Mutating a minibinder against a Bacteroides PqqD family protein

A lone tryptophan sat among the binding-site residues of the target, a PqqD family protein from Bacteroides, in a helix beside a stretch of β-strands. The binder was a 91-residue minibinder whose N-terminal loop, short strand and first two helices lay across this site. All structures and binding outcomes here came from computation, and none from experiment.

Target sequence: MMIDNRILHTKNNLKLRKIGNQYMIVEVCDELINMSDVYSMNKTAANIWERIDKGGCTFDELLEFICDTYDVLKDKASYDLKKLLEEWESYGLIY

Starting binder: NSNGEYVLDDIEAQPASEKTAELLLKIVKNYLEKGEPLTKDEIEFIKEFVKNLFKKYEKKKKKGEKVDDKFFKILEEIKKLADKIMKKLEN

The two are predicted to dock like this:
């Protein structure tokens, strides 16, 4: 993912749902799988998603959020976050 | 808050697939075997998800595309267990 510290946004009409101890992103429509895919994630990723979904967020703001929320080194959080956002962008979940 | 543990290793968004079906099977089994919580709304979501995947599987089969019978069996198992859970919740 090219990190230019732009404000990241979640794609419209996506909602995060908790199913058991897992989280799933679904499109709000007549059928839950009109997108070819339903995306699943754990609680940590879900918290990051919700932070973006709450009006948008830059990479640096997300990194600050992670480091404020979790006991994790900034370099590890930065590496993990870059990987996560690149995957979400490749799936078309964020822009 | 209750999510104080940082776990992002090996976590990625996963498209709807055999892996997603295996995850859902694990969720329904954990409810039945370990008592991990599931709400009626969550079970309804799982049932609808499986119903839509059966529809996609049958559509691929009609087009002559190769389909994985293991995937179909996982969906059947989820449906059977979800129906069982719904009966328990109604009683």
């Amino acid at each position: 993912m090219m990190i230019d510290n732009r404000i990241l946004h979640t794609k419209n009409n996506l909602k995060l749902r908790k199913i058991g101890n897992q989280y799933m992103i679904v499109e709000v429509c007549d059928e839950l799988i009109n997108m070819s895919d339903v995306y699943s994630m754990n609680k940590t990723a879900a918290n990051i998603w919700e932070r973006i979904d709450k009006g948008g967020c830059t990479f640096d703001e997300l990194l600050e959020f992670i480091c404020d929320t979790y006991d994790v080194l900034k370099d590890k959080a930065s590496y993990d976050l870059k990987k996560l956002l690149e995957e979400w962008e490749s799936y078309g979940l964020i822009y | 808050n209750s999510n104080g543990e940082y776990v992002l290793d090996d976590i990625e968004a996963q498209p709807a697939s055999e892996k997603t079906a295996e995850l859902l099977l694990k969720i329904v089994k954990n409810y039945l075997e370990k008592g991990e919580p599931l709400t009626k709304d969550e079970i309804e979501f799982i049932k609808e998800f499986v119903k839509n995947l059966f529809k996609k599987y049958e559509k691929k089969k009609k087009k002559g595309e190769k389909v994985d019978d293991k995937f179909f069996k996982i969906l059947e198992e989820i449906k059977k267990l979800a129906d069982k859970i719904m009966k328990k919740l109604e009683n």

Each variant was made from and compared with the template, the best design up to that point. All mutations were in the binder, and target residues are marked as such.

1. V7E, E36M and L53V were made together. Loop residue V7 had hydrogen-bonded through its backbone to target N42 and T44, E36 had grazed target N21, and L53 in helix 2 had no steady partner. The variant scored below the template. It could not be placed reliably on the target, so contacts offered no explanation.

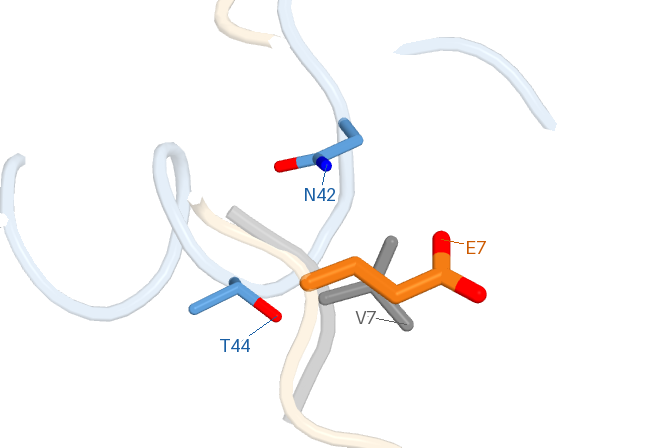
V7E near target N42 and T44, with the old side chain gray, the new one orange and target residues blue. Dashes in these pictures mark polar contacts in a single prediction; some don't hold up in repeat predictions, and the text doesn't count them.

2. Y6P replaced a loop tyrosine that lay against target T44, I66, Y70, V72 and K76 and hydrogen-bonded to target D80. A13Q and L23R changed residues touching target Y91 and Q22, respectively. The variant scored level with the template and was not kept. P6 retained only target Y70 and V72, and Q13 lost the backbone bond to target Y91. The thinner interface did not explain the unchanged result.

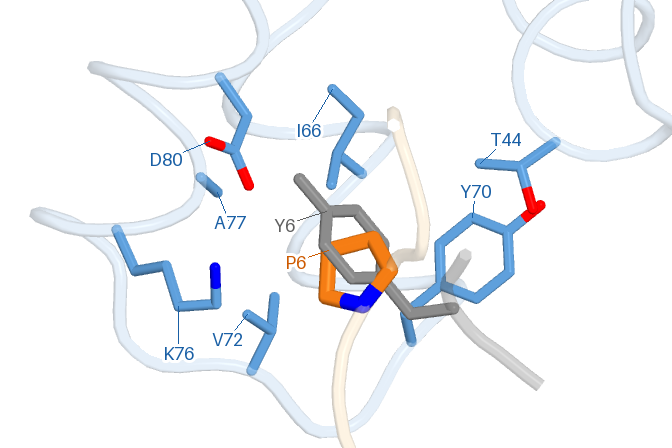
Y6P among target T44, I66, Y70, V72 and D80.

3. Y6I altered the same tyrosine, alongside D9Q and E42W. D9 had formed a salt bridge with target K76, while E42 in helix 2 had rested on target I19 and bonded to the backbone of target G20. The set was computed to be strongly unfavorable. No dependable pose emerged. Since variant 2 had tolerated losing the tyrosine, that loss alone seemed an insufficient cause.

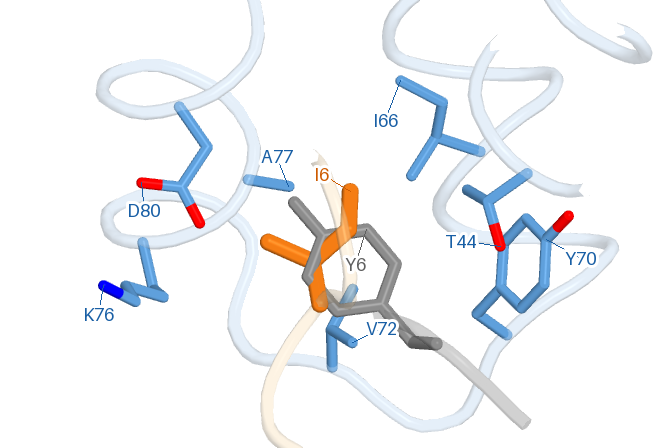
Y6I with target T44, Y70, K76 and D80.

4. Q14M changed a strand residue that brushed target V38, Y39 and S40, L23A shortened a helix 1 residue on target Q22, and L53F enlarged one without steady contact. Together they were expected neither to help nor to hurt, and the template stayed. M14 remained loosely engaged, A23 still met target Q22 and F53 only skimmed target M35, consistent with a largely unaltered interface.

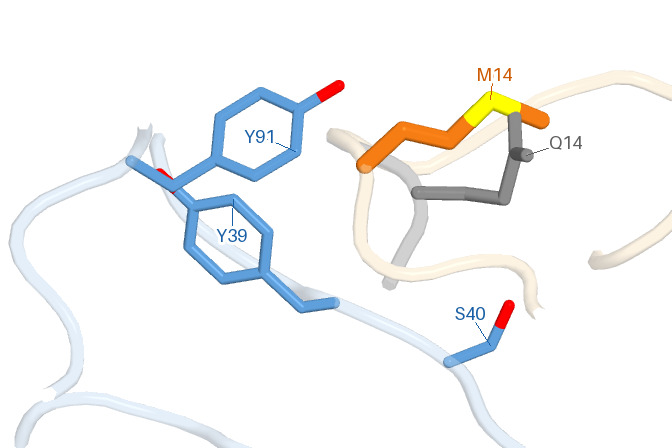
Q14M beside target Y39, S40 and Y91.

5. A13L, L23K and L24N replaced residues lying on target Y91, Q22 and M24, respectively. The combination was expected to hurt binding. Its placement was uncertain. Making two helix 1 leucines polar may have spoiled a hydrophobic face, although the larger side chain at position 13 could also have contributed.

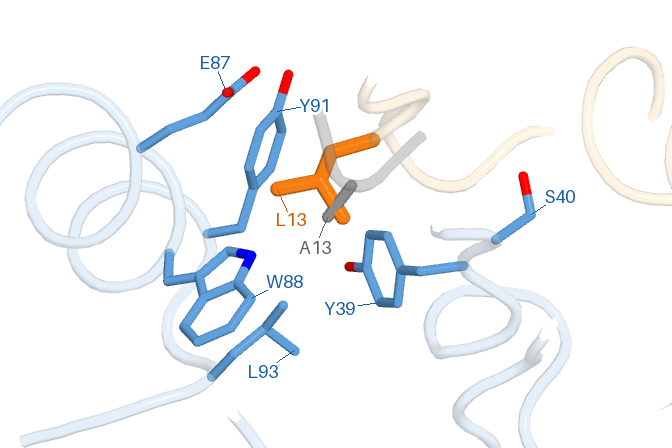
A13L with target Y39, W88 and Y91.

6. L8V trimmed a loop leucine nestled against target T44, A45, I48 and D80. In helix 2, F49H changed a ring on target V38, and N52R a residue with no regular partner. This variant scored below the template. Without a trustworthy pose, reduced hydrophobic contact was only a possible cause.

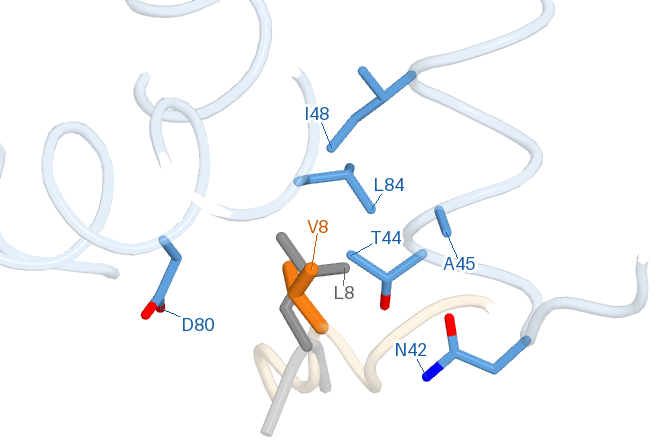
L8V among target T44, A45, I48 and L84.

7. L8F enlarged that leucine, P15L replaced a strand proline on target Y39 and Y91, and L38M altered a loop residue just reaching target I19 and G20. The mutations were computed to be unfavorable. The model settled on no convincing arrangement, leaving the cause unresolved.

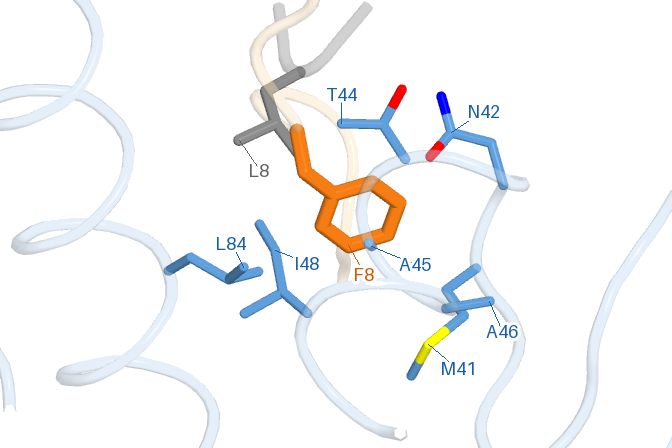
L8F, laid onto the earlier design's pose, near target T44, A45, I48 and L84.

8. Q14H, A16G and L32F came next. Q14 had only brushed target V38, Y39 and S40, A16 had touched target D37 and paired backbones with target V38, and L32 had no steady contact. The variant scored far above the template and replaced it. H14 now paired backbones with target V38, lay against target Y39 and hydrogen-bonded to target S40, while the G16 backbone bonded to target S36 and D37. The binder strand had apparently shifted register along the target strand, perhaps aided by glycine's flexibility and histidine's flat, polar ring, though neither mutation was isolated. Elsewhere, D9 lost its salt bridge and D10 came near the like charge of target E87.

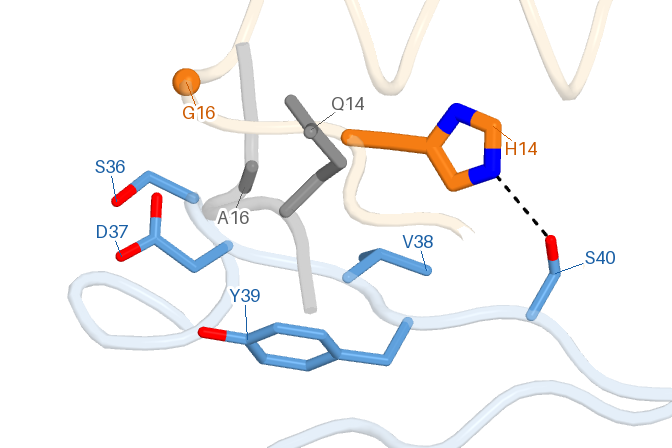
Q14H and A16G along target S36 to S40, with the old binder laid onto the new pose.

9. I11T changed a loop residue surrounded by target Y39, M41, E87, W88 and Y91. It came with L23F, at a residue now on target M24, and V67L, which had no steady partner. The set was computed to be favorable and was carried forward. T11 hydrogen-bonded to the site's tryptophan, target W88, and its backbone bonded to target E87 and Y91. F23 spread over target Q22, M24 and S40. Threonine probably suited this spot by offering a hydroxyl to the indole NH while keeping a methyl for packing, but the broader ring at position 23 may have shared the credit.

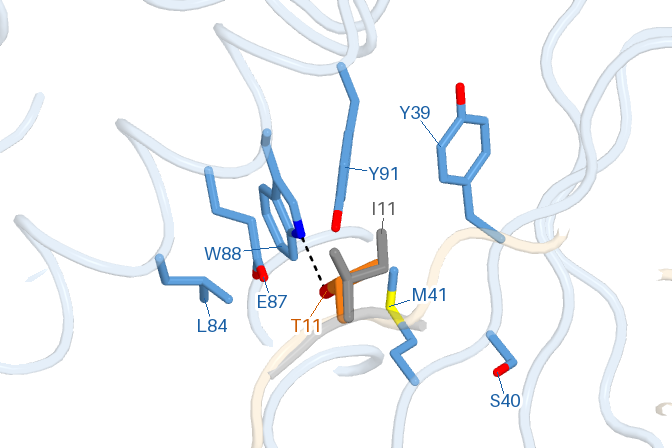
I11T among target M41, E87, W88 and Y91.

10. A13L enlarged the alanine on target Y39 and Y91. E42S shortened a glutamate now salt-bridged to target K18, and I46G removed a side chain resting on target I19. These changes were expected to hurt. L13 added contact with target D37, but the salt bridge vanished, G46 hardly reached target I19 and F45 lost it altogether. A loosened helix 2 was a plausible cause, especially as glycine tends to destabilize helices.

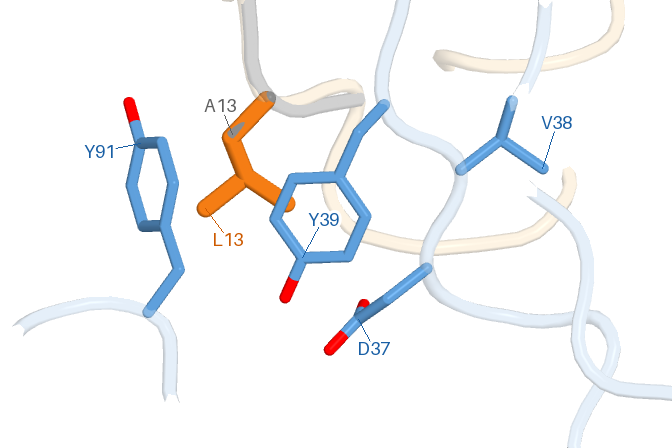
A13L beside target D37, Y39 and Y91.

11. T11V swapped the hydroxyl bonded to target W88 for a methyl. F23L reverted the ring on target Q22, M24 and S40, and N3D changed a loop residue on target T69. The result scored below the template. V11 stayed well packed but lost the bonds to target W88 and Y91, and L23 reached only target M24. This supported the reading of variant 9 without separating positions 11 and 23.

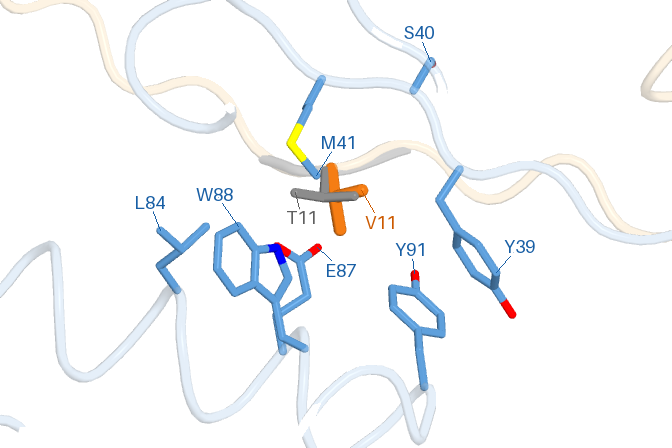
T11V with target Y39, M41, W88 and Y91.

12. E12P put proline at a strand position that paired backbones with target S40. N1Q and L53V changed residues that grazed target T69 and leaned on target M35, respectively. The trio was expected to hurt greatly. The strand pairing at position 12 disappeared, T11 lost its bonds to target E87 and W88, and V53 had no steady contact. Proline lacks a backbone NH, so it probably broke the pairing and disturbed its neighbor.

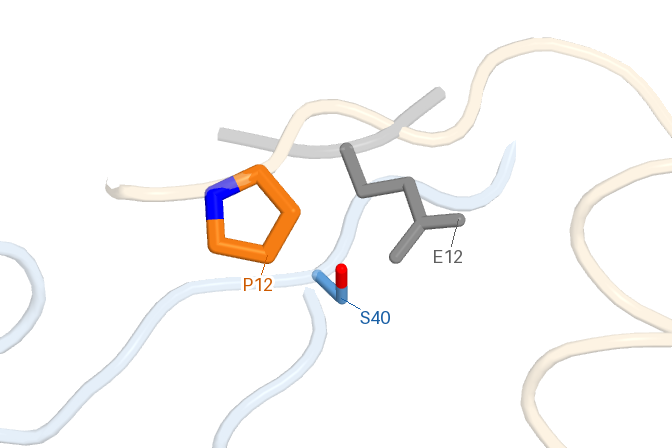
E12P next to target S40.

13. D10S removed the loop charge near target E87, A13H replaced the alanine on target Y39 and Y91, and T20V changed a helix 1 residue on target V38. Computed to be favorable, this variant became the template. H13 kept both tyrosine contacts and hydrogen-bonded to target D37, S10 lightly touched target S40 and E87, and V20 stayed on target V38. The added bond, reduced repulsion and a better hydrophobic match could each have contributed.

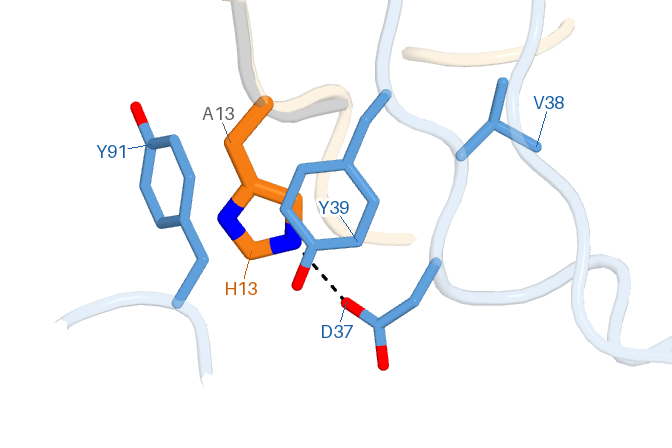
A13H with target D37, Y39 and Y91.

14. H14N replaced the ring engaging target V38, Y39 and S40, E42Q neutralized the partner of target K18, and F49L shrank a residue now on target M24, I33 and M35. The variant scored far below the template. N14 kept the backbone pairing but lost target Y39 and S40, and Q42 made no salt bridge. L49 retained its partners, making the other two mutations the likelier causes.

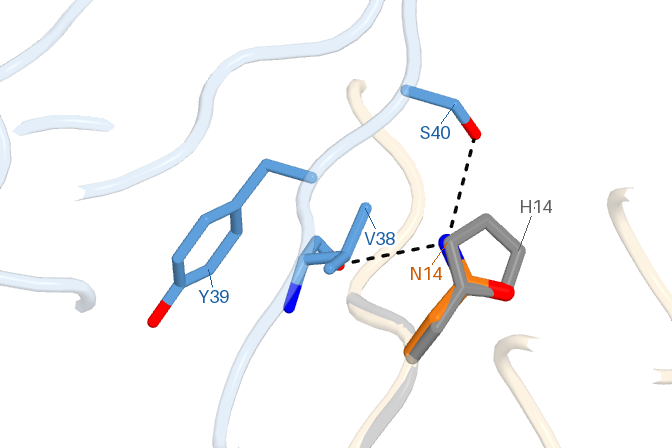
H14N beside target V38, Y39 and S40.

15. L8P replaced the leucine set against target T44, A45, I48, D80 and L84. N3D changed a residue on target T69 and Y70, and F49L was repeated. The set was computed to be neutral and was not adopted. P8 gave up that packing but made a backbone bond to target N42, D3 disengaged, and L49 again kept its partners. New contacts from G4 to target D71 and from D9 to target T44 and A45 suggested that the loop compensated by rearranging.

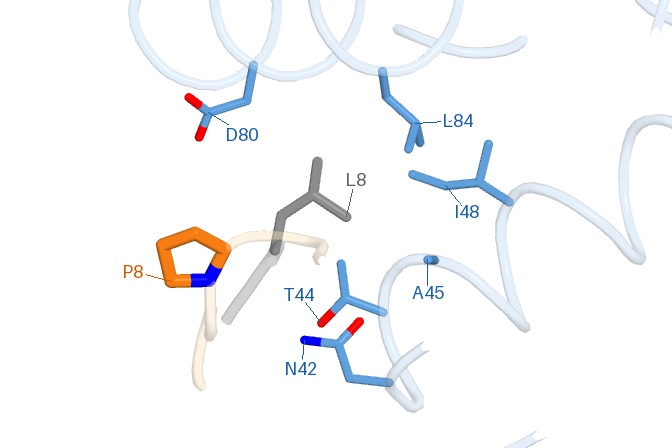
L8P among target N42, T44, A45 and I48.

16. D9N changed a residue hydrogen-bonded to target N42, G16M added a side chain where the backbone paired with target S36, and F49M replaced the ring on target M24, I33 and M35. Together they were expected to hurt. N9 touched target N42 without the bond, M16 kept its pairing, and M49 lost target I33. L24 and I27 also left target M24 and Q22, so bulk at position 16 may have nudged helix 1, though no single cause was established.

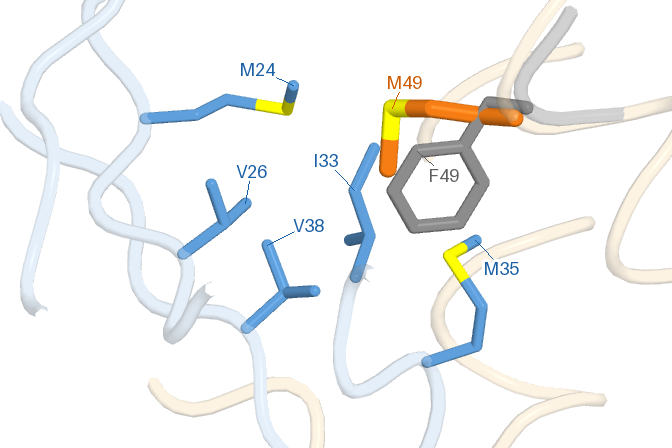
F49M with target M24, I33 and M35.

17. N3D again changed the residue on target T69 and Y70. E5K reversed the charge of a loop residue whose backbone bonded to target T44, and N52L replaced an asparagine on target M35. The variant scored about the same as the template, which was retained. D3 and K5 largely disengaged, while L52 reached both target I33 and M35. The changes may have offset one another or simply mattered little.

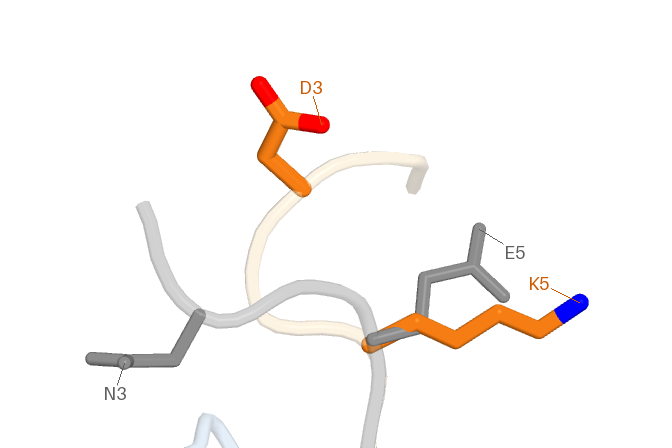
N3D and E5K, with the old binder laid onto the new pose and no target residue near enough to draw.

The best design was variant 13, which scored far above the start and had a confidently predicted interface. It carried D10S, I11T, A13H, Q14H, A16G, T20V, L23F, L32F and V67L.

Final binder: NSNGEYVLDSTEHHPGSEKVAEFLLKIVKNYFEKGEPLTKDEIEFIKEFVKNLFKKYEKKKKKGEKLDDKFFKILEEIKKLADKIMKKLEN

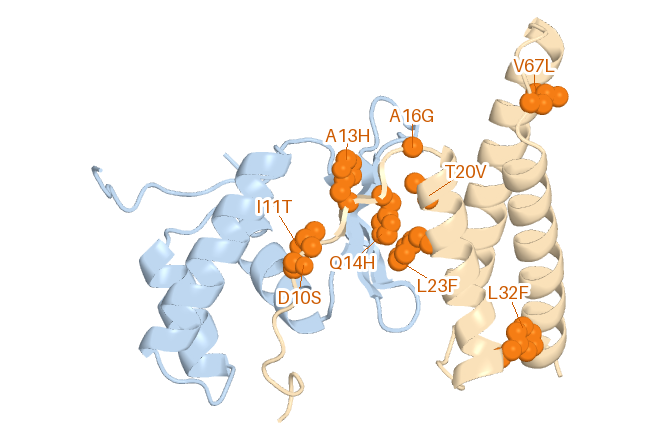
The whole final complex, with the target pale blue, the binder pale orange and side chains that differ from the start as orange spheres.

Above all, the predictions favored a binder strand running along target S36 to S40, paired through the backbone at binder positions 12, 14 and 16. The preferred side chains there combined packing with hydrogen bonding: threonine at 11 for target W88, histidine at 13 for target D37, Y39 and Y91, and histidine at 14 for target Y39 and S40. Glycine at 16 and an uncharged residue at 10, near target E87, accompanied them. Because mutations always came in groups, these individual preferences remained inferences.

On the binder helices, the predictions favored a hydrophobic face, with V20, F23, L24, F45, I46, F49 and L53 covering target I19, M24, I33, M35 and V38, and a glutamate at 42 to meet target K18. Leucine appeared tolerable at 49. Binder Y6 and L8 packed broadly against the target helices, yet each was replaced by proline in a variant with no net predicted cost, although other replacements appeared in unfavorable sets. The changes to avoid, judging by the lower-scoring combinations, were proline at 12, loss of the hydroxyl at 11, leucine at 13, asparagine at 14, bulk at 16, loss of the charge at 42, and stripping hydrophobic side chains from positions 24 and 46.